User: The target is deoxycytidylate deaminase from Spiroplasma.

Target sequence: MESIHLYKIMKKRNNYIDWDTYFLAMVELNAMRSKDPNTQVGAVVVNDLKHIIASGYNGLPRGLNDDDFPWSREGKWEETKYPYVVHAEANAILSATFSVRGCTMYTSQFPCYECAKTIVQAGITKVIYSDNKYKDTIQNQVSKKILTTAKVDLVYKKAIKVIIE

Starting binder: MTDEDKLEVYKFLEKYPLLPAEIAVDQVENYVEKPKLSEEEVRKKLEEFYGADQTKLIEAILQFVKKYREKAAQ

Computed backbone of the complex, before any changes:
Amino acid sequence: MESIHLYKIMKKRNNYIDWDTYFLAMVELNAMRSKDPNTQVGAVVVNDLKHIIASGYNGLPRGLNDDDFPWSREGKWEETKYPYVVHAEANAILSATFSVRGCTMYTSQFPCYECAKTIVQAGITKVIYSDNKYKDTIQNQVSKKILTTAKVDLVYKKAIKVIIE
Amino acid sequence: MTDEDKLEVYKFLEKYPLLPAEIAVDQVENYVEKPKLSEEEVRKKLEEFYGADQTKLIEAILQFVKKYREKAAQ
Repeated sequence: MESIHLYKIMKKRNNYIDWDTYFLAMVELNAMRSKDPNTQVGAVVVNDLKHIIASGYNGLPRGLNDDDFPWSREGKWEETKYPYVVHAEANAILSATFSVRGCTMYTSQFPCYECAKTIVQAGITKVIYSDNKYKDTIQNQVSKKILTTAKVDLVYKKAIKVIIE
Repeated sequence: MTDEDKLEVYKFLEKYPLLPAEIAVDQVENYVEKPKLSEEEVRKKLEEFYGADQTKLIEAILQFVKKYREKAAQ
């Protein structure tokens, strides 16, 4: 007498996190790499097979030493961080070694209007963002208009907290 | 500064589109966090950053710094 295989008794775990929650957590982890003392932002680019194609955080361009360039918010504009720092979205797109066309970008904040232009030109078709504190402002509306006119899907999803102990 | 404070500053200062409005918010927050800098010291730093000819933008930033320094002191 052969018994029924026990696999019918064992069921898959149901409390695993969904993909969007997972990738937004990866965005938070990427932001932890940022050396900016005031603003840490991350971005992750994912294809339709749920493979991470690229990731980025706000930081200095490749080849600029983090200890030799300013992180200040004060003084002459060229002696501050602002002209040198690259946004997480741009860094993610530009670091890709595979095409990001048709991919989804996960980001910690709603893209600024400069990054919105880059996202469209890269061929990204969906943006999932975890924060938009400046919604309903003119510059935010410009960013939204760029993305929606180019038929980029926009989805808000609250990120979970990531803790490293 | 709360997110609501930053939004108020952003909405007002985005009409001065020299640089992205987020930078102006960041400037206000920076000087609110440094109350030992006098108003004149802050003005000079803003003139270095934006250019001295940006008087309207600089004065608007200074008014928000003053407003939110007073709020933080309560």

All structures and binding effects here are computed predictions rather than measurements.

The first mutant is N30->V. Binder N30 hydrogen-bonds to target R73 and E74 and rests against R73. Claim: this mutant is predicted to bind better than the starting design. Agree or disagree?

Reply: Agree, it is predicted to bind far better, and it becomes the running best. V30 gives up the hydrogen bonds but nestles against both R73 and E74, while binder K6 gains contact with target Y134 and binder F49 with target G75. Valine probably suits the nonpolar stems of those charged side chains, and it is cheaper to strip of water than asparagine.

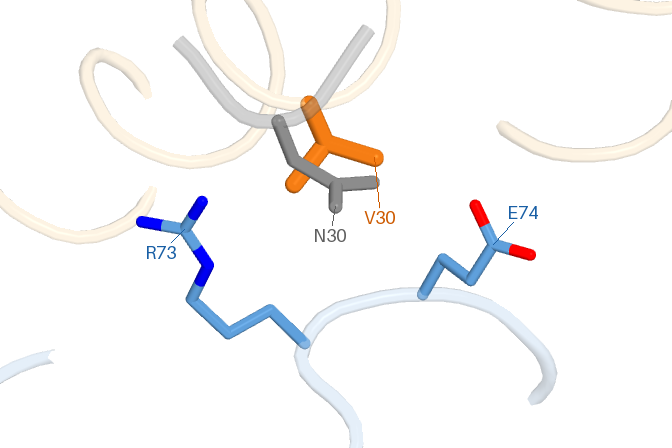
N30->V beside target R73 and E74, with the old side chain gray, the new one orange and target residues blue. These views use one predicted model apiece and draw its polar contacts as dashes; a bond that most other predictions lack is treated as absent in the text.

User: Next come L7->M, I23->E and K34->I together. L7 touches target Y134, I23 touches target Y82, and K34 forms a salt bridge with target E74. Is the combination harmful or helpful?

Reply: Harmful, the prediction suggests. M7 adds target T137 and E23 still meets Y82, but I34 loses E74, and binder E14 and A21 lose contact with target Q139. The missing salt bridge may matter, though the mutations' effects are not separated here.

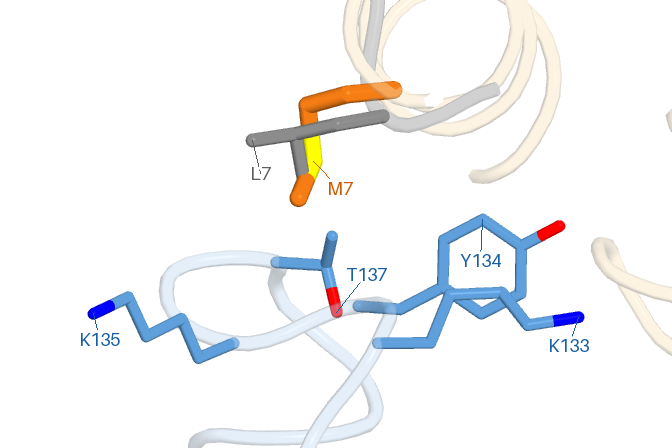
L7->M near target K133, Y134, K135 and T137.

User: Take I23->E alone, replacing the isoleucine against target Y82. What is your best estimate: does it strengthen, weaken or preserve binding?

Reply: Weakens, by this estimate. E23 keeps Y82 and hydrogen-bonds to target W77, but contacts shift elsewhere, with binder K6 leaving target Y134 and binder E14 leaving target Q139. In this setting, the new bond may not repay the cost of putting a charge beside aromatic rings.

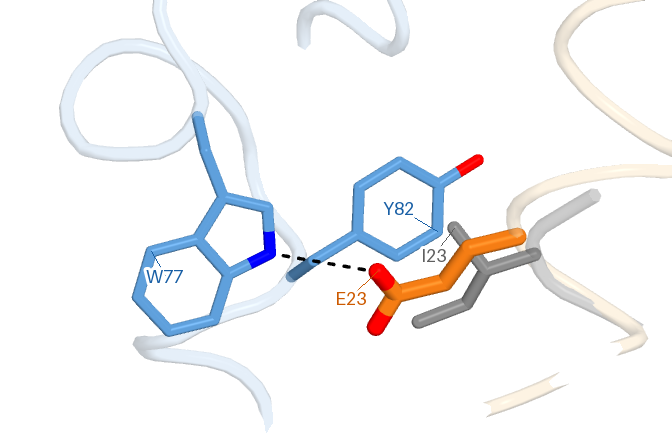
I23->E with target W77 and Y82.

User: Binder Q27 hydrogen-bonds to the backbone of target R73. Which better describes the Q27->A mutant: a stronger binder than the running best, or a weaker one?

Reply: A weaker one, as modelled. Alanine cannot make that bond and has no lasting contact with the target. Binder E14 and A21 also slip from target Q139, so the glutamine may help position the whole binder.

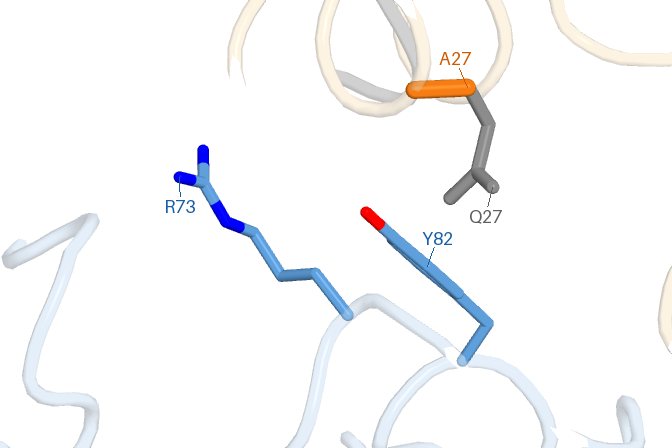
Q27->A near target R73 and Y82.

User: Now L7->K with F49->K. L7 touches target Y134, and F49 lies against target G75, W77, T80 and Y82. Does this mutant hold the target more tightly?

Reply: Seemingly not; its predicted grip loosens greatly, and no reliable binding arrangement emerges. Both mutations put a charge where a hydrophobic side chain meets aromatic rings, so either could be responsible.

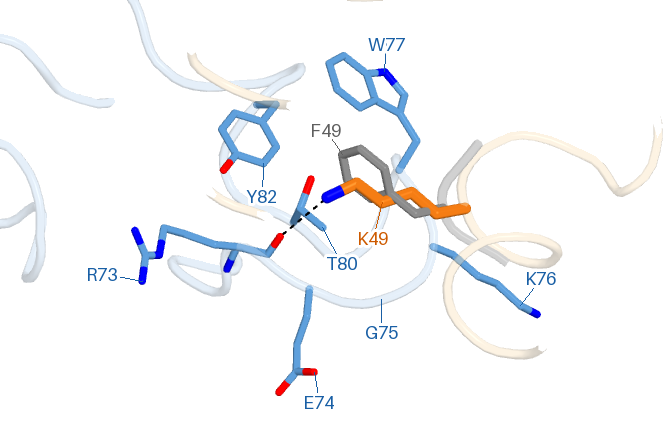
F49->K with target R73, E74, G75, K76, W77, T80 and Y82.

User: Binder E14 rests against target T137, I138 and Q139 and hydrogen-bonds to the backbone of the last two. Claim: E14->R is predicted to improve on the running best. Agree or disagree?

Reply: Disagree; it is predicted to bind far worse. R14 bonds to the backbone of target D136 instead, abandoning the original contacts. Glutamate can accept hydrogen bonds from backbone NH groups at the start of a helix, as it probably does here, whereas arginine's side chain is a donor.

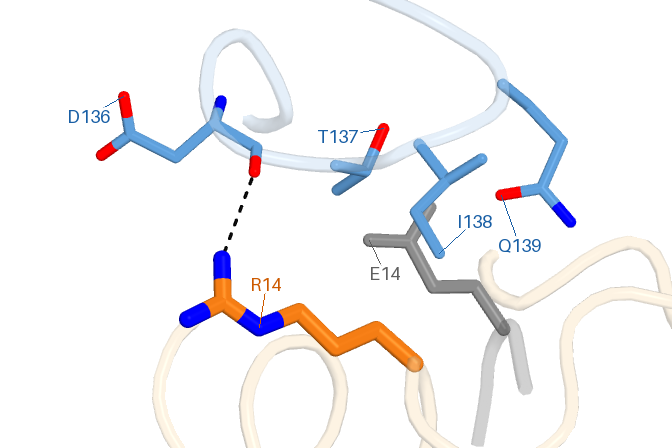
E14->R with target D136, T137, I138 and Q139.

User: E14->I changes the same contact with target T137 to Q139. It comes with A21->Q, where the binder backbone hydrogen-bonds to Q139. Is the pair harmful or helpful?

Reply: Very harmful, apparently: the prediction finds no convincing way for it to dock. Isoleucine cannot supply glutamate's side-chain hydrogen bonds, a plausible cause, though Q21 may contribute.

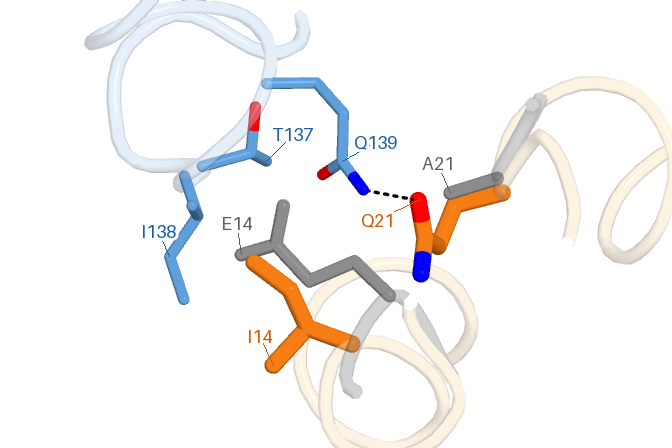
E14->I and A21->Q near target T137, I138 and Q139.

User: What about E14->N alone, a polar replacement for the glutamate bonded to target I138 and Q139? Would you estimate that it strengthens, weakens or preserves binding?

Reply: Weakens it greatly, by this estimate, leaving the binder's placement uncertain. Polarity alone seems insufficient. Asparagine is shorter and neutral, so the site probably needs glutamate's reach, its negative charge, or both.

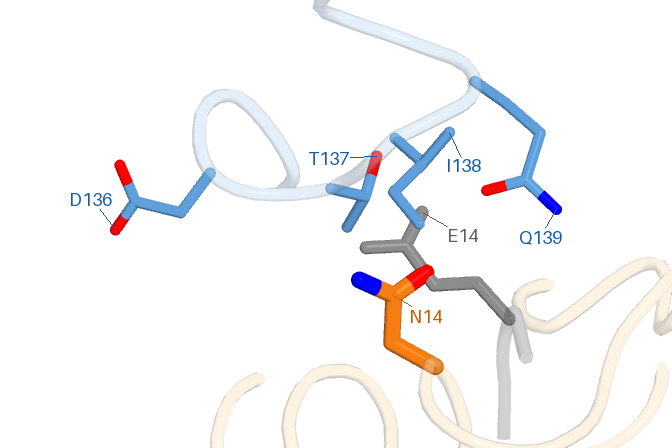
E14->N with target D136, T137, I138 and Q139.

User: Next are E33->M and E48->S. In the running best, E33 only grazes target R73, and E48 leans on target K76. Is this a stronger binder or a weaker one?

Reply: A weaker one, by prediction. M33 makes no persistent contact, while S48 still touches K76. Each mutation removes a negative charge near a positive target residue, which may reduce attraction even without a steady salt bridge.

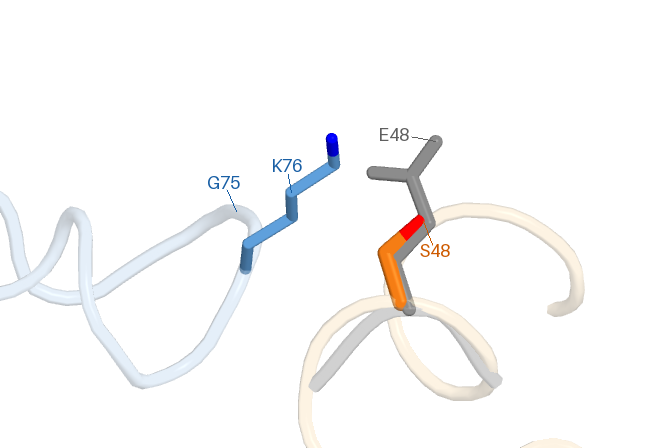
E48->S beside target G75 and K76.

User: Consider L7->E with K36->E. L7 touches target Y134, while K36 has no regular partner on the target. Does this mutant hold on more tightly?

Reply: Seemingly not; its modelled grip loosens. E7 loses Y134 and sits near the like charge of target D136, and binder K6 leaves Y134 too. E36 stays out of contact, making repulsion and lost packing at position 7 the likelier explanation.

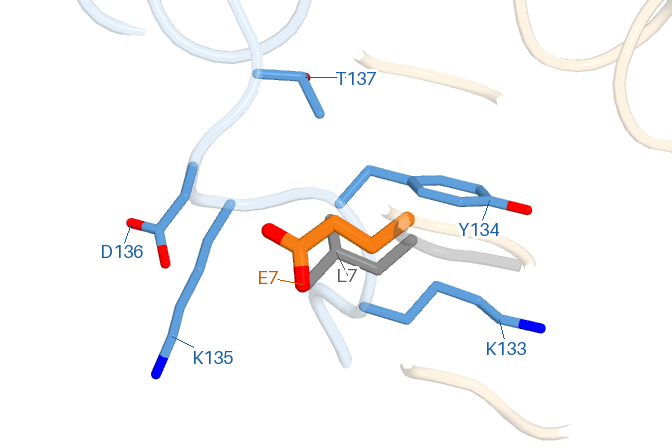
L7->E with target K133, Y134, K135, D136 and T137.

User: Now V30->A and F49->N. V30 contacts target R73 and E74, and F49 covers target G75, W77, T80 and Y82. Claim: this mutant is expected to bind better than the running best. Agree or disagree?

Reply: Disagree; it is expected to bind far worse. A30 keeps only R73. N49 hydrogen-bonds to the G75 backbone and still meets W77, but loses T80 and Y82. Both side chains shrink, and the new polar contacts probably cannot replace the lost nonpolar surface.

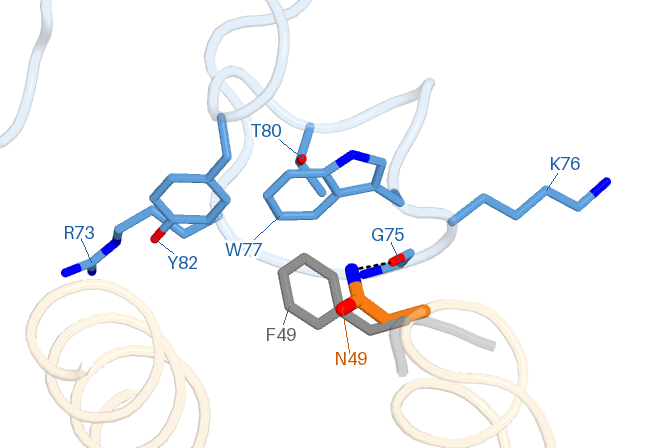
F49->N with target R73, G75, K76, W77, T80 and Y82.

User: A21->I comes with D26->N. The A21 backbone bonds to target Q139. D26 sits against target R73 and Y82, making a salt bridge with the first and a hydrogen bond with the second. Harmful or helpful?

Reply: Very harmful, apparently, with no trustworthy complex predicted. Asparagine keeps aspartate's shape but lacks the charge for the salt bridge. Isoleucine might also crowd position 21, and the two effects cannot be told apart.

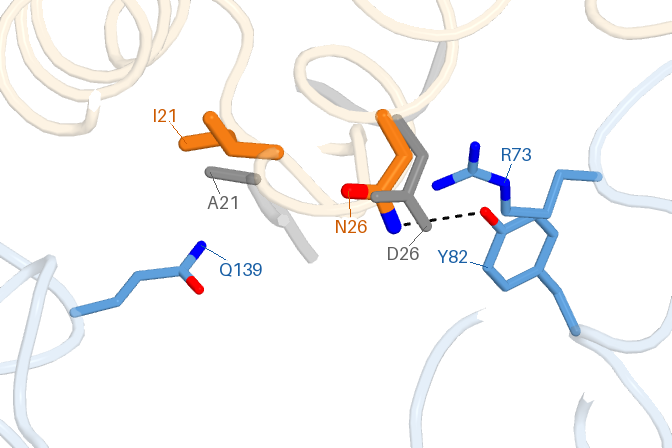
D26->N and A21->I with target R73, Y82 and Q139.

User: Binder K45 just brushes target E74 and G75. By your best estimate, does K45->H strengthen, weaken or preserve binding?

Reply: Weakens, by this estimate. H45 brushes the same residues, so the contacts don't explain the drop. A mostly neutral histidine may feel less attraction to E74 than lysine does.

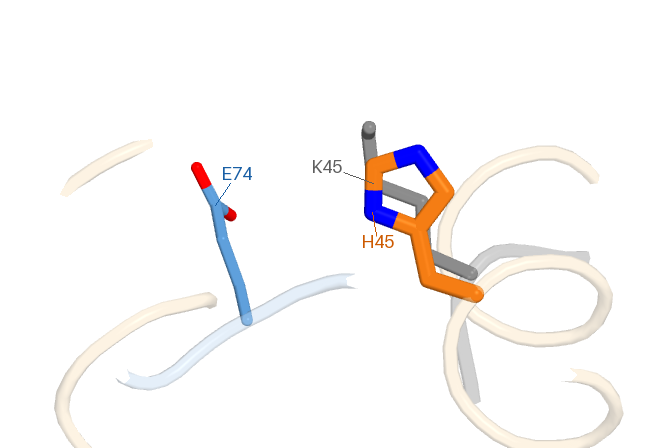
K45->H near target E74.

User: Next are K6->I, A21->I and F49->V. K6 touches target Y134 near the like-charged K133, the A21 backbone bonds to target Q139, and F49 covers target G75, W77, T80 and Y82. Stronger or weaker than the running best?

Reply: Far weaker in the prediction, with no dependable docking position. Valine may be too small to span the patch that phenylalanine covers. However, A21->I also appears in an earlier large loss, so the cause remains open.

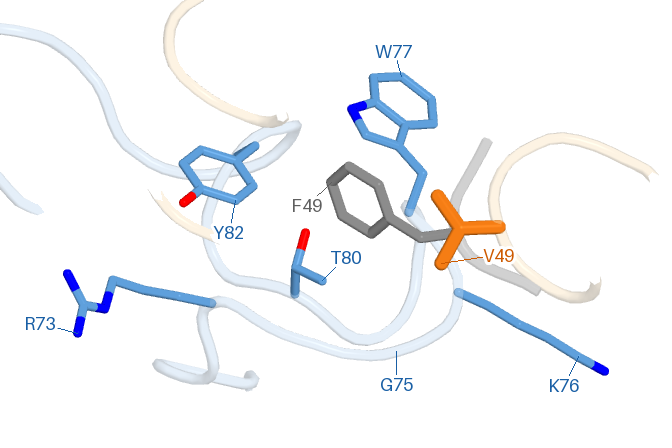
F49->V with target R73, G75, K76, W77, T80 and Y82.

User: Now L7->Y with L19->G. L7 rests on target Y134, and L19, in a binder loop, has only glancing contact with target W77. Does this mutant hold on more tightly?

Reply: Seemingly yes, according to the prediction, and it becomes the running best. Y7 contacts Y134 and target T137 and hydrogen-bonds to the backbone of target K135. The G19 backbone bonds to target Q139, while binder K6 moves away from target K133 and Y134. Tyrosine offers both a ring and a hydroxyl, and glycine may let the loop bend toward the target. Either could drive the gain.

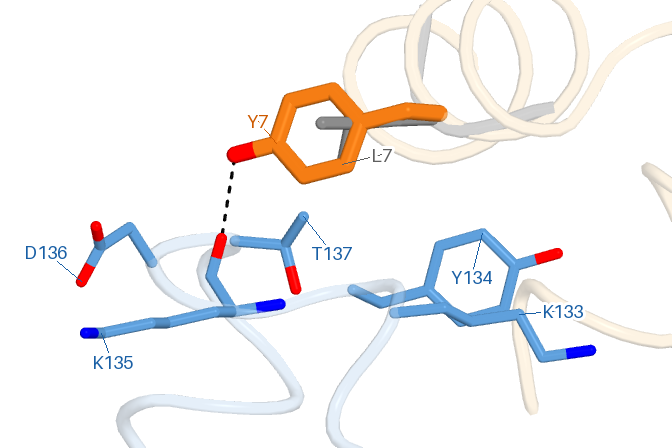
L7->Y with target K133, Y134, K135, D136 and T137.

User: Consider V30->I, K34->R and E48->S. V30 contacts target R73 and E74, K34 lies against E74 in a salt bridge, and E48 touches target K76. Claim: this mutant is predicted to beat the running best. Agree or disagree?

Reply: Disagree; it is predicted to bind worse. I30 and S48 keep the same partners, and R34 retains the salt bridge but loses the close packing. That loosening or the missing charge at position 48 could matter, but these small changes give no clear explanation.

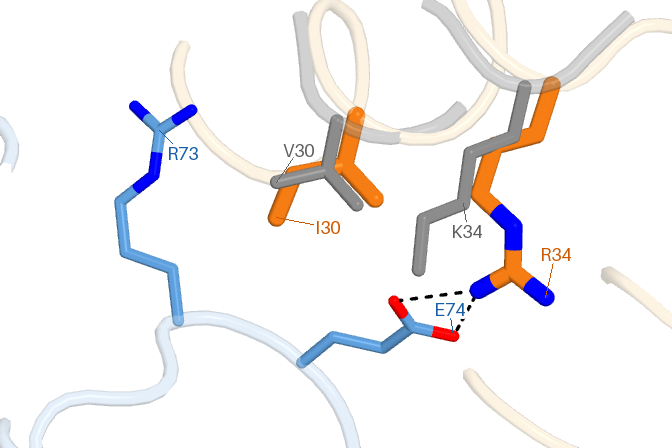
V30->I and K34->R beside target R73 and E74.

User: Next come Y10->A, A21->V and I23->E. Y10 lies against target Y134, T137 and Q139 and hydrogen-bonds to Q139, as does the A21 backbone. I23 touches target Y82. Is the set harmful or helpful?

Reply: Helpful, the prediction suggests, and this is the new running best. A10 keeps only Y134, while V21 retains the backbone bond and adds packing against Q139. E23 keeps Y82 and bonds to target W77. Binder K11 gains a bond to the backbone of target D136, though binder E14 loses Q139.

Shrinking position 10 may make room for valine. Since I23->E alone is unfavorable in an earlier design, either its effect depends on context or the other mutations outweigh it.

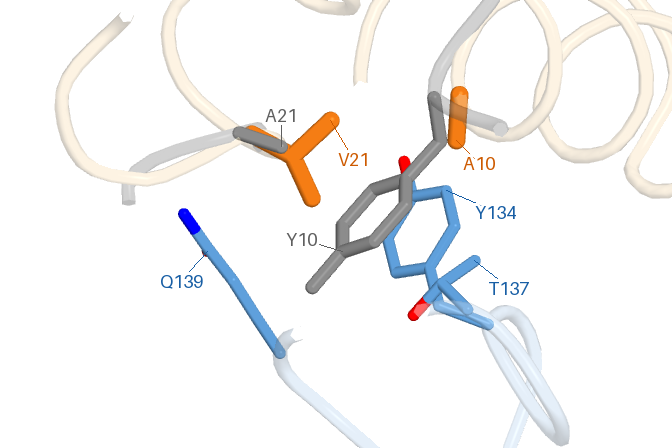
Y10->A and A21->V with target Y134, T137 and Q139.

User: Now D3->E, V21->Q and E29->M. D3 is near the like-charged target D131, V21 touches and backbone-bonds to target Q139, and E29 forms a salt bridge with target R73. Would you estimate that binding is strengthened, weakened or preserved?

Reply: Weakened, by this estimate. Q21 adds contacts with target Y134 and T137, including a hydrogen bond to T137, but E3 only skims target K133 and M29 hardly reaches R73. Binder K6 also leaves Y134, and binder E14 leaves T137. Losing the salt bridge may outweigh the additions, though no mutation is isolated.

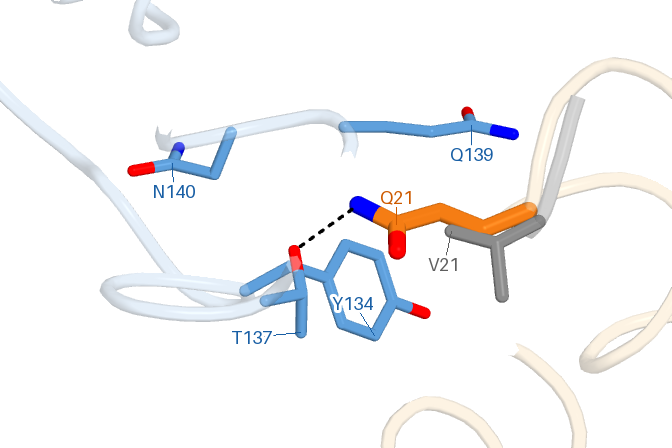
V21->Q with target Y134, T137, Q139 and N140.

User: Binder L13 has no lasting contact with the target. Which better describes L13->F: a stronger binder than the running best, or a weaker one?

Reply: A weaker one, as computed. F13 makes no lasting contact either. Binder K15 and Y16 gain contacts with target I138 and Q139, respectively, while binder K11 loses target T137 and binder E23 loses its bond to target W77. The larger ring may act indirectly by shifting the binder's own packing.

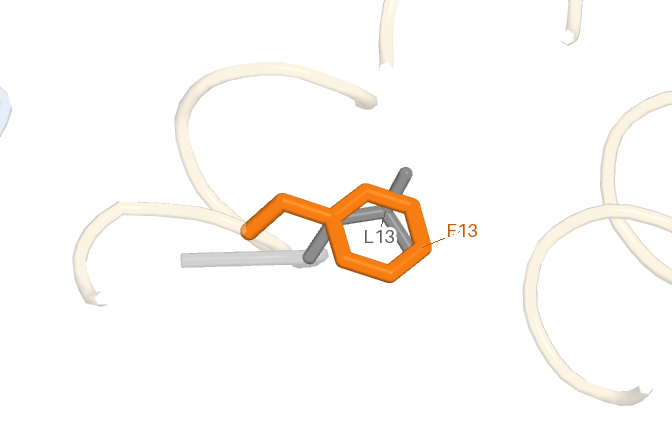
L13->F, with no target residue close enough to be drawn.

User: Which design is best overall?

Reply: The one carrying L7->Y, Y10->A, L19->G, A21->V, I23->E and N30->V. It is predicted to bind far better than the start, with a confidently modelled interface.

Final binder: MTDEDKYEVAKFLEKYPLGPVEEAVDQVEVYVEKPKLSEEEVRKKLEEFYGADQTKLIEAILQFVKKYREKAAQ

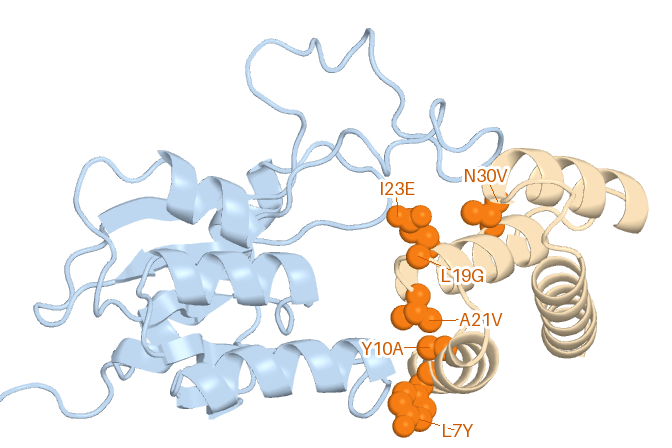
The final complex, with the target pale blue, the binder pale orange and the side chains that differ from the start as orange spheres.

User: What does this target want from a binder?

Reply: The predictions favor covering two regions. Around target R73 to Y82, they favor a compact hydrophobic valine at binder position 30 and a hydrogen-bonding glutamine at 27, both supported by single mutations. Combined mutants also point to a large aromatic side chain at 49 and to complementary charges: binder D26, E29 and E33 toward target R73, binder K34 toward target E74, and binder E48 near target K76.

Around target Y134 to Q139, the clearest preference is for glutamate at binder position 14, bonding to the target backbone. Tyrosine at 7 with glycine at 19 is favored as a pair, and alanine at 10, valine at 21 and glutamate at 23 as a set.

The predictions argue against replacing E14 or Q27, putting a charge at 7, shrinking F49 or making it polar, and removing the acids that face target R73. Even binder L13 and K45, with little or no direct contact, fare better unchanged than with the replacements tried.